Target, cysteine dioxygenase from saccharomyceta: MPYLKSDLEHGTITGNQEHSSNNPFEKLVEDLSAALGPSSGLDSEDVDPHDIERLMEKYVSNEIEWGVYAMGDQSRSYTRNLVDEGNGKSNLLILVWSPGRESAVHDHANAHCVMKILKGSLKETLYSWPEKDDQTPSGQESPLQITKETIYNENQVTYMSDKLGLHRISNMDPNNYAISLHLYTPPNAATFGFSIFDERTGKSSHIKQCDFYSRRGEKV

Starting minibinder: MKYTKEEKRKIVKEYLDEQEKEGKPSPFLIEAYENTDDNEKLFEIFKDYGKDYFDEWYDKYLK

Co-folded model of the target and the binder:
């Protein structure tokens, strides 16, 4: 005699879906992962960063909802806190920016980056890529050229990739942390590293990132 | 002059601390320090960036 599959699945499934379904941030995490296609390169038709931007724009930041992920450390310029990996297709990070601190100028390792401000404000400085002869050992210095500066406030979303140039992110508030949500797809920086640039000379160094500061709310 | 891996990391940290005290922090070197766990690679980045001044500084520190 056949029996209902829902009865069998109910008797064998012990999930935590009920207590996670009421958190809008956790819903955003699920929706971002679901929006990712099977390939994610900059030229892939399976990824439309506008879909990711739209999902992030709809979420209204509430610290109660994401605060468990946001671990700061004032001895560092910023911390990178892994929230989700999109089944290997992405890294979803919360970055906690110490007061008055900033990143180096850096590339994005041939990946899409969508950034949302969760708390405070961040300044993005865009730079054009340096000319190759600017990195010659002859000692000629060629400062990186700023192409745009933008201040993003809470809930604002922006897109970045190597097709747009390089950027630096700065927390201009000398007294308070700033917090941002980043989706990188594919997760090339974690796998292959990325390059940092000295804006005064255009010289660069490729670095292999250290492990994340925390993973899914637990310090590493 | 030969330094252990641990000495190399201490040297670059003290250099960064001195630059901060002088009001001249380098976001490039800070990012390298905070994201590189290979102390040999890290030391080489500081030598390449600092030129003669970094080499002179760390030799004085270890004497």
């Amino acid at each position: 005699m056949p029996y209902l599959k829902s009865d069998l699945e109910h008797g064998t499934i012990t999930g935590n879906q009920e207590h996670s379904s009421n958190n809008p941030f956790e819903k955003l995490v699920e929706d971002l992962s679901a929006a990712l296609g099977p390939s994610s390169g900059l030229d892939s038709e399976d990824v439309d960063p506008h879909d990711i931007e739209r999902l992030m724009e709809k979420y209204v930041s509430n610290e109660i909802e994401w605060g468990v992920y946001a671990m700061g450390d004032q001895s560092r310029s910023y911390t990178r806190n892994l929230v989700d990996e999109g089944n290997g297709k992405s890294n979803l990070l919360i970055l906690v920016w110490s007061p008055g601190r900033e990143s180096a100028v850096h590339d994005h390792a041939n990946a899409h980056c969508v950034m949302k401000i969760l708390k405070g404000s961040l300044k993005e400085t865009l730079y054009s890529w340096p000319e190759k002869d600017d990195q010659t050992p002859s000692g000629q210095e060629s400062p990186l050229q700023i192409t745009k500066e933008t201040i993003y406030n809470e809930n604002q979303v922006t897109y970045m990739s190597d097709k747009l140039g390089l950027h630096r992110i700065s927390n201009m508030d000398p007294n308070n942390y700033a917090i941002s949500l980043h989706l990188y797809t594919p997760p090339n920086a974690a796998t292959f590293g990325f390059s940092i640039f000295d804006e005064r000379t255009g010289k660069s160094s490729h670095i292999k990132q250290c492990d994340f500061y925390s993973r899914r709310g637990e310090k590493v | 002059m030969k330094y252990t891996k641990e000495e190399k990391r201490k040297i670059v940290k003290e250099y960064l601390d001195e630059q901060e005290k002088e009001g001249k922090p380098s976001p490039f070197l800070i990012e390298a320090y905070e994201n590189t766990d290979d102390n040999e690679k890290l030391f080489e980045i500081f030598k390449d960036y600092g030129k003669d001044y970094f080499d002179e500084w760390y030799d004085k520190y270890l004497k």

All structures and binding outcomes here were predicted by computation, not measured.

## Mutant 1

The starting design, the first template, received P to I at position 27, D to H at 48 and Y to D at 49. P27 had rested on target E102, D48 had grazed target K203, and Y49 had contacted target D198 and hydrogen-bonded to R200.

In the model, these mutations appeared to leave the binder worse at binding. No reliable pose emerged, perhaps partly because aspartate replaced a ring beside the target's acidic D198.

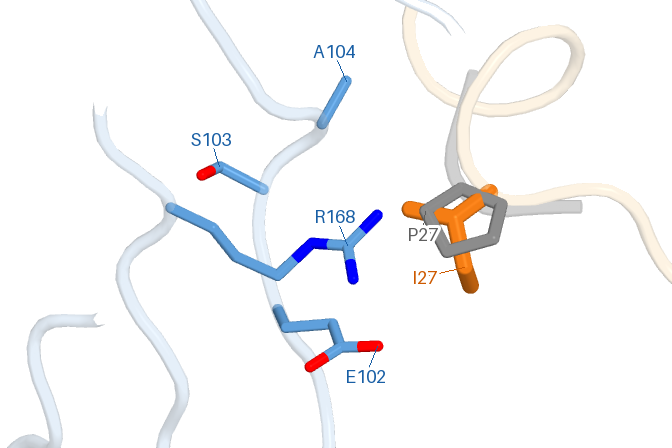
P to I at position 27 near target E102 and R168, with the old side chain gray, the new one orange and target residues blue. Here and below, any dashes link polar atoms that lie close in one sampled model; some don't hold up in repeat predictions, and the text doesn't count them.

## Mutant 2

The mutations were P to H at position 27, F to I at 28 and E to T at 31. F28 had lain against target I196, F197, D198 and S205. E31 had hydrogen-bonded to target Y78 and the A104 backbone.

The predicted verdict was a large loss. Placement became uncertain; threonine was possibly too short to reach glutamate's partners.

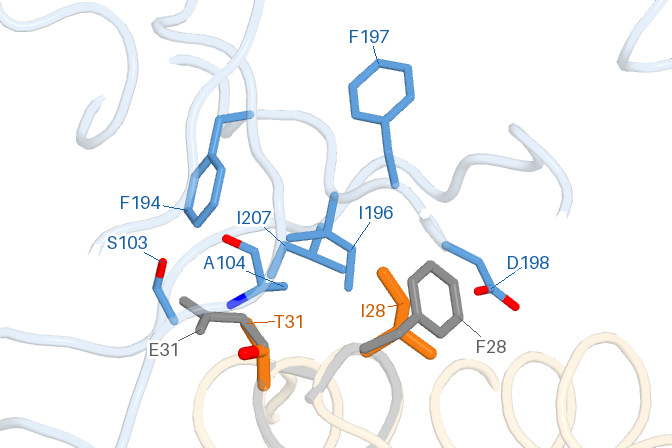
F to I at position 28 and E to T at 31, overlaid on the earlier pose near target A104 and I196.

## Mutant 3

F to L at position 28 accompanied T to I at 36, a loop residue that had brushed target I207 and C210.

With both present, the binder's hold was expected to loosen sharply. No dependable complex emerged. Leucine, though hydrophobic, may have lacked the ring's broad packing surface.

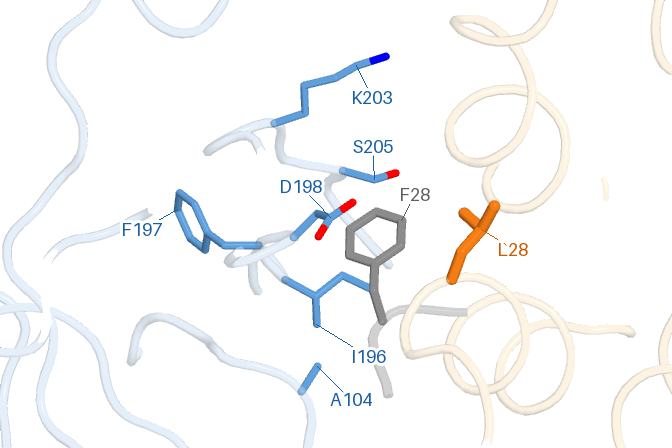
F to L at position 28, overlaid on the earlier pose near target I196 and F197.

## Mutant 4

F to L at position 28 was paired with D to N at 48, on the fringe of target K203.

The change badly hurt predicted binding and left the pose unresolved. Suspicion fell on the recurring leucine, although it was never tested alone.

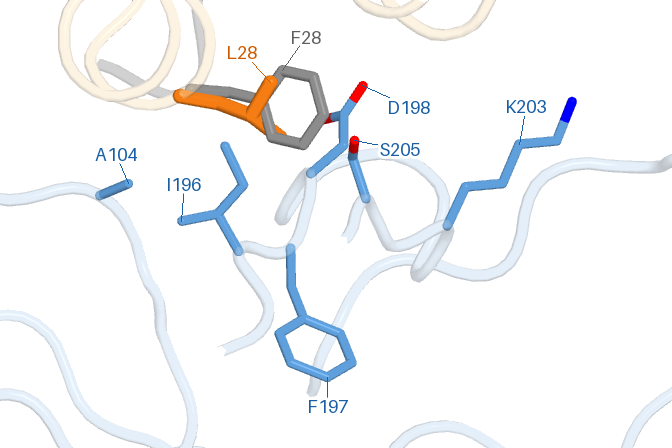
F to L at position 28 beside target I196, D198 and K203.

## Mutant 5

F to I at position 28, facing target I196, came with K to L at 51, which had made no lasting contact.

Following these mutations, the modelled complex showed severely impaired binding. With no trustworthy pose, a poor fit of branched isoleucine in the ring's place was only an inference.

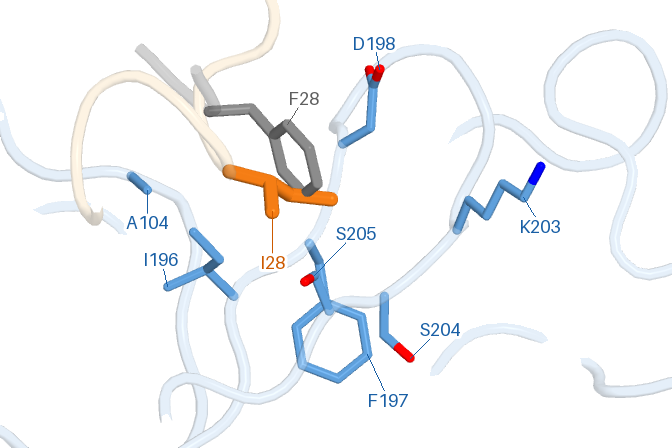
F to I at position 28 beside target I196, F197 and S205.

## Mutant 6

The binder's second helix received E to Y at position 31, E to F at 34 and N to L at 35. E34 had hydrogen-bonded to target S77 and formed a salt bridge with R101; N35 had hydrogen-bonded to target R80.

Predicted association was strongly disfavored relative to the template. The binder found no clear placement, plausibly because its polar anchors were gone.

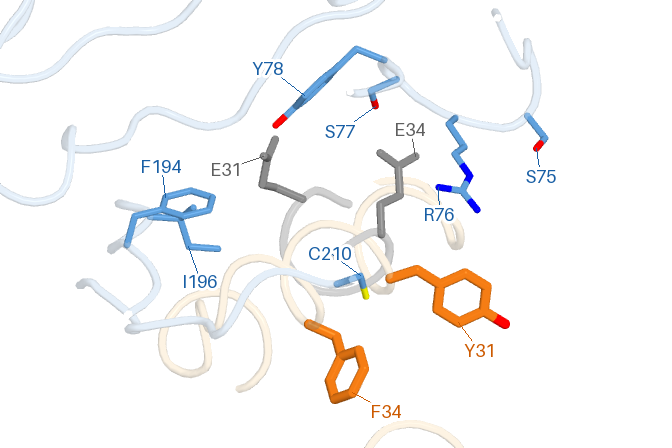
E to Y at position 31 and E to F at 34, overlaid on the earlier pose near target S77 and Y78.

## Mutant 7

This mutant combined F to M at position 28, I to Y at 30 and N to D at 35. I30 had only skimmed target S77 and R101.

In the model, the binder appeared far worse at binding. Its contacts could not be assigned, but flexible methionine may have substituted poorly for a rigid ring.

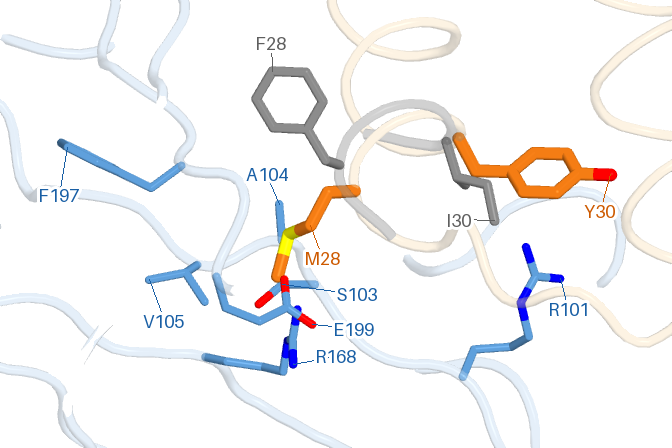
F to M at position 28 and I to Y at 30, overlaid on the earlier pose near target R101 and F197.

## Mutant 8

P to A at position 27, F to W at 28 and E to K at 31 altered residues touching target E102, F197 and Y78, respectively.

The computed verdict was a heavy loss, with no settled pose. Tryptophan may have been too bulky, and lysine could not accept hydrogen bonds as glutamate had.

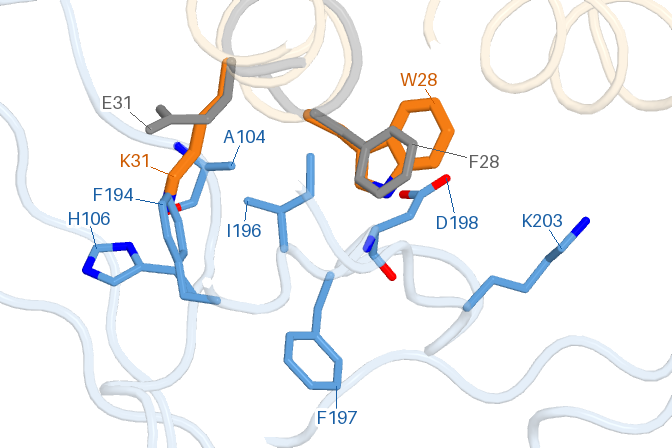
F to W at position 28 and E to K at 31, overlaid on the earlier pose near target A104 and I196.

## Mutant 9

Next came P to S at position 27, N to F at 35 and Y to H at 53. P27 had touched target E102 and N35 target R80, while Y53 had lacked a steady partner.

With these present, the hold was predicted to tighten greatly, and this became the template. S27 added hydrogen bonds to target R168 and the S103 backbone. F35 nestled against target Y78, R80, I207 and C210. H53 hydrogen-bonded to target D198 and R200, and binder D52 gained a salt bridge to target K203. Both polar contacts and aromatic packing probably contributed.

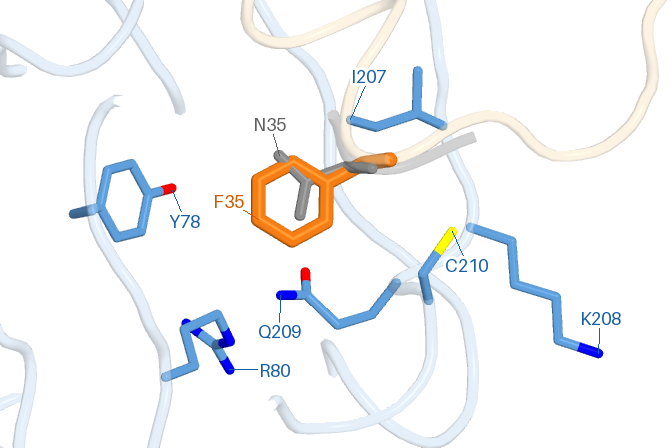
N to F at position 35 among target Y78, R80, I207 and C210.

## Mutant 10

S to E at position 27 and H to S at 53 replaced the partners of target R168 and R200.

The change hurt predicted binding severely. E27 reached target S77 and R101, but S53 engaged nothing steadily. Binder E34 lost its bond to the target's S77 backbone, and binder D52 its salt bridge. The new contacts apparently could not repay those losses.

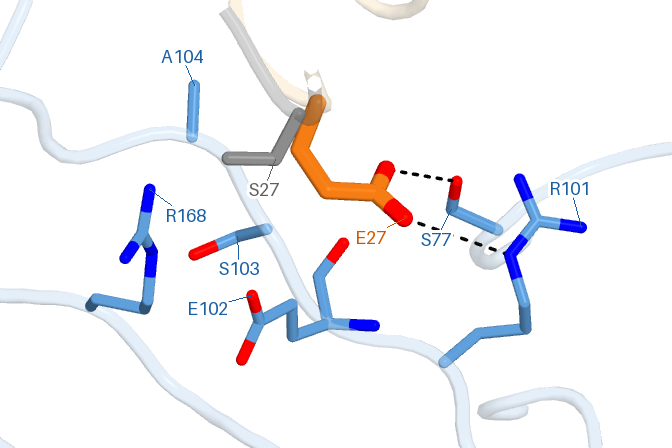
S to E at position 27 near target S77, R101 and R168.

## Mutant 11

K to Y at position 41 accompanied F to N at 54. K41 had grazed target H206, and F54 had leaned on target G139.

Following these mutations, the complex showed improved predicted binding, and both were kept. Y41 hydrogen-bonded to the target's H206 backbone, while N54 had no stable contact. Tyrosine's hydroxyl offered a likely explanation, though neither mutation was isolated.

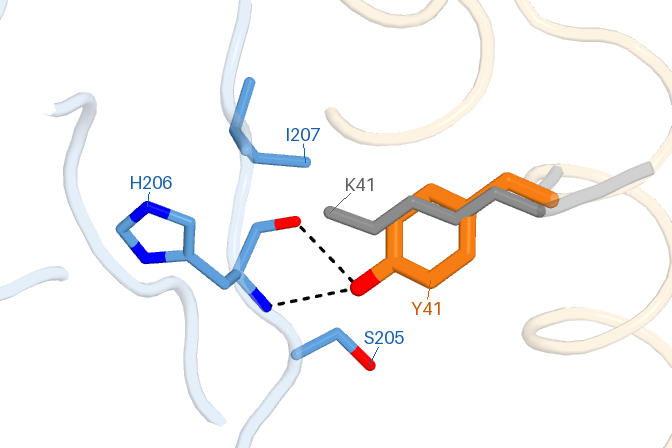
K to Y at position 41 beside target H206.

## Mutant 12

The mutations were D to H at position 37, N to A at 39 and G to L at 50. Only D37 had engaged the target, hydrogen-bonding to its Q209 while lying near its like-charged D211.

Modelled association was favored over the template, which this mutant replaced. H37 hydrogen-bonded to target D211, and Y41 gained packing against target K208. Relief of repulsion may have helped. A39 and L50 made no steady contacts but could have stabilized their helix.

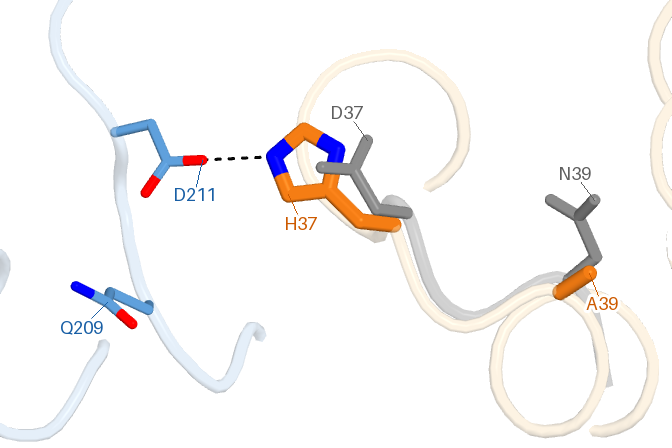
D to H at position 37 and N to A at 39, with target Q209 and D211.

## Mutant 13

F to Y at position 28, H to D at 37 and Y to E at 41 changed residues contacting target I196, D211 and H206, respectively.

In the model, binding appeared no better or worse, so the template stayed. Y28 preserved the ring's packing and hydrogen-bonded to target S205, while E41 formed a salt bridge with target K208. These gains may have offset renewed repulsion between binder D37 and target D211.

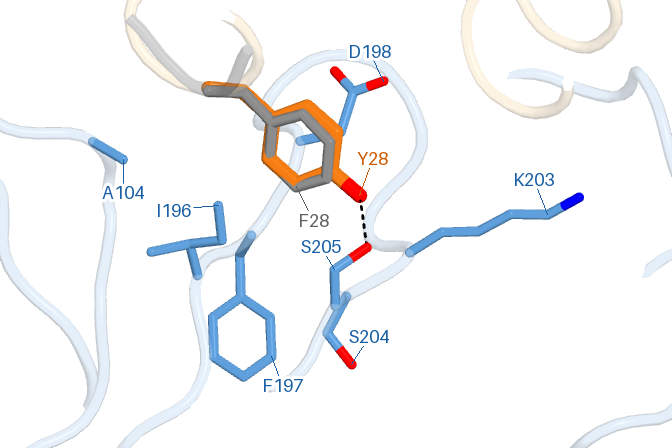
F to Y at position 28 beside target I196 and S205.

## Mutant 14

F to R at position 28 replaced the ring on target I196, and E to D at 34 shortened the partner of target S77 and R101.

The predicted verdict was a loss. R28 formed a salt bridge with target D198 but no longer touched F197. D34 only brushed target R76 and S77, suggesting that reach mattered as well as charge.

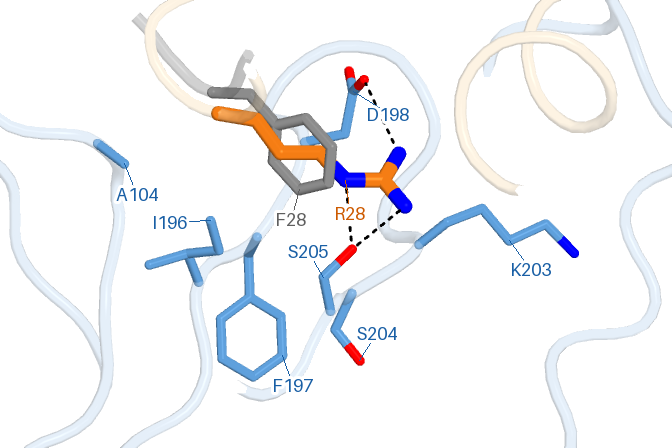
F to R at position 28 beside target I196 and D198.

## Mutant 15

E to K at positions 31 and 34 came with A to R at 32. The glutamates had bonded to target Y78 and R101; A32 had lightly touched target I196 and I207.

With these present, the hold was expected to loosen drastically. No credible pose remained, possibly because positive charges now faced a surface bearing target R76, R80 and R101.

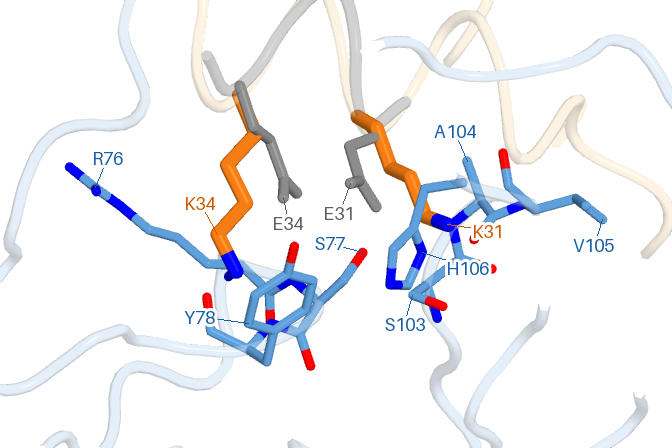
E to K at positions 31 and 34, overlaid on the earlier pose near target R76, S77 and Y78.

## Mutant 16

E to W at position 34, F to Y at 35 and H to E at 53 altered partners of target R101, Y78 and D198, respectively.

The change hurt computed binding. W34 bonded to the target's S75 backbone instead of S77 and R101, and Y35 lost contact with target Y78. E53 paired with target R200 but not D198. The replacements seemingly offered less than the contacts they displaced.

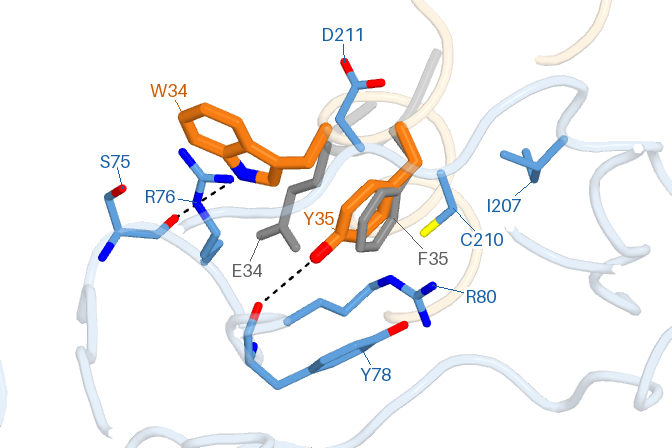
E to W at position 34 and F to Y at 35 near target S75, R76 and R80.

## Mutant 17

E to L at position 34 and F to W at 35, facing target S77 and R80, joined I to N at 45, which had rested against target S205.

Following these mutations, predicted binding was greatly impaired, and placement was unclear. Leucine could not preserve the salt bridge, and tryptophan may have crowded its site.

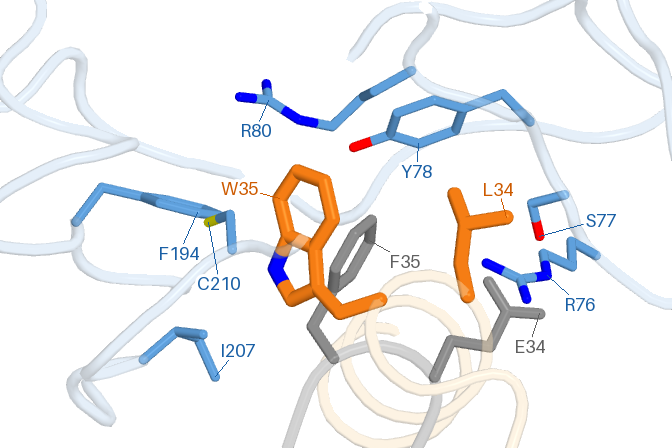
E to L at position 34 and F to W at 35, overlaid on the earlier pose near target S77 and R80.

## Mutant 18

E to M at position 31, Y to N at 41 and H to E at 53 replaced hydrogen-bond partners of target Y78, H206 and D198, respectively.

Predicted association was heavily disfavored relative to the template. M31 packed broadly, including against target F194, but lacked glutamate's hydrogen bonds. N41 scarcely reached target K208, and E53 sat near the target's acidic D198. Extra packing apparently could not offset lost bonds and repulsion.

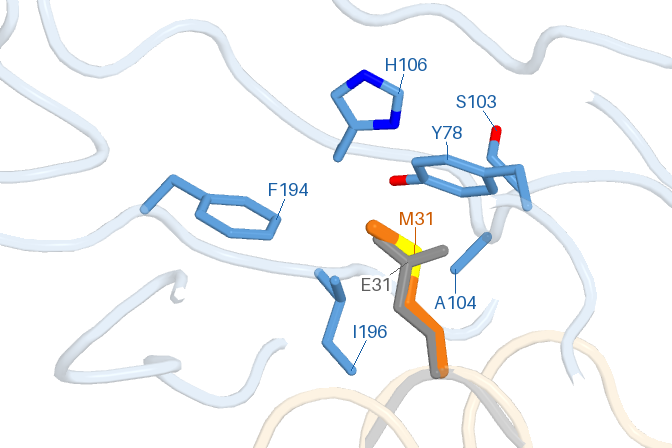
E to M at position 31 among target Y78, A104 and F194.

## What the predictions favored

The best design was mutant 12, predicted to bind far better than the start: MKYTKEEKRKIVKEYLDEQEKEGKPSSFLIEAYEFTHDAEYLFEIFKDYLKDHNDEWYDKYLK

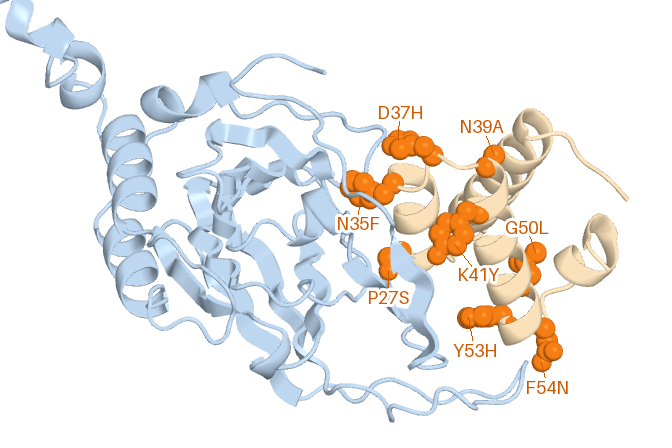
The final complex, with the target pale blue, the binder pale orange and side chains differing from the start as orange spheres.

Because mutations always came in groups, preferences at single positions remained inferences. On the binder's second helix, the predictions favored phenylalanine, or possibly tyrosine, at 28 against target I196 and F197, and phenylalanine at 35 against target Y78, R80 and C210. Around these rings they favored polar side chains of suitable length: serine at 27 for target R168, glutamate at 31 for target Y78 and A104, and glutamate at 34 for target S77 and R101.

Beyond that helix, they favored histidine at 37 for target D211, tyrosine at 41 for target H206 and K208, and histidine at 53 for target D198 and R200. Binder I45 and Y49 supplied further packing, and D52 a salt bridge to target K203.

The predictions disfavored designs with aliphatic residues or arginine at 28, tryptophan at 28 or 35, any tested replacement of the glutamates at 31 and 34, or acids at 49 or 53 beside target D198.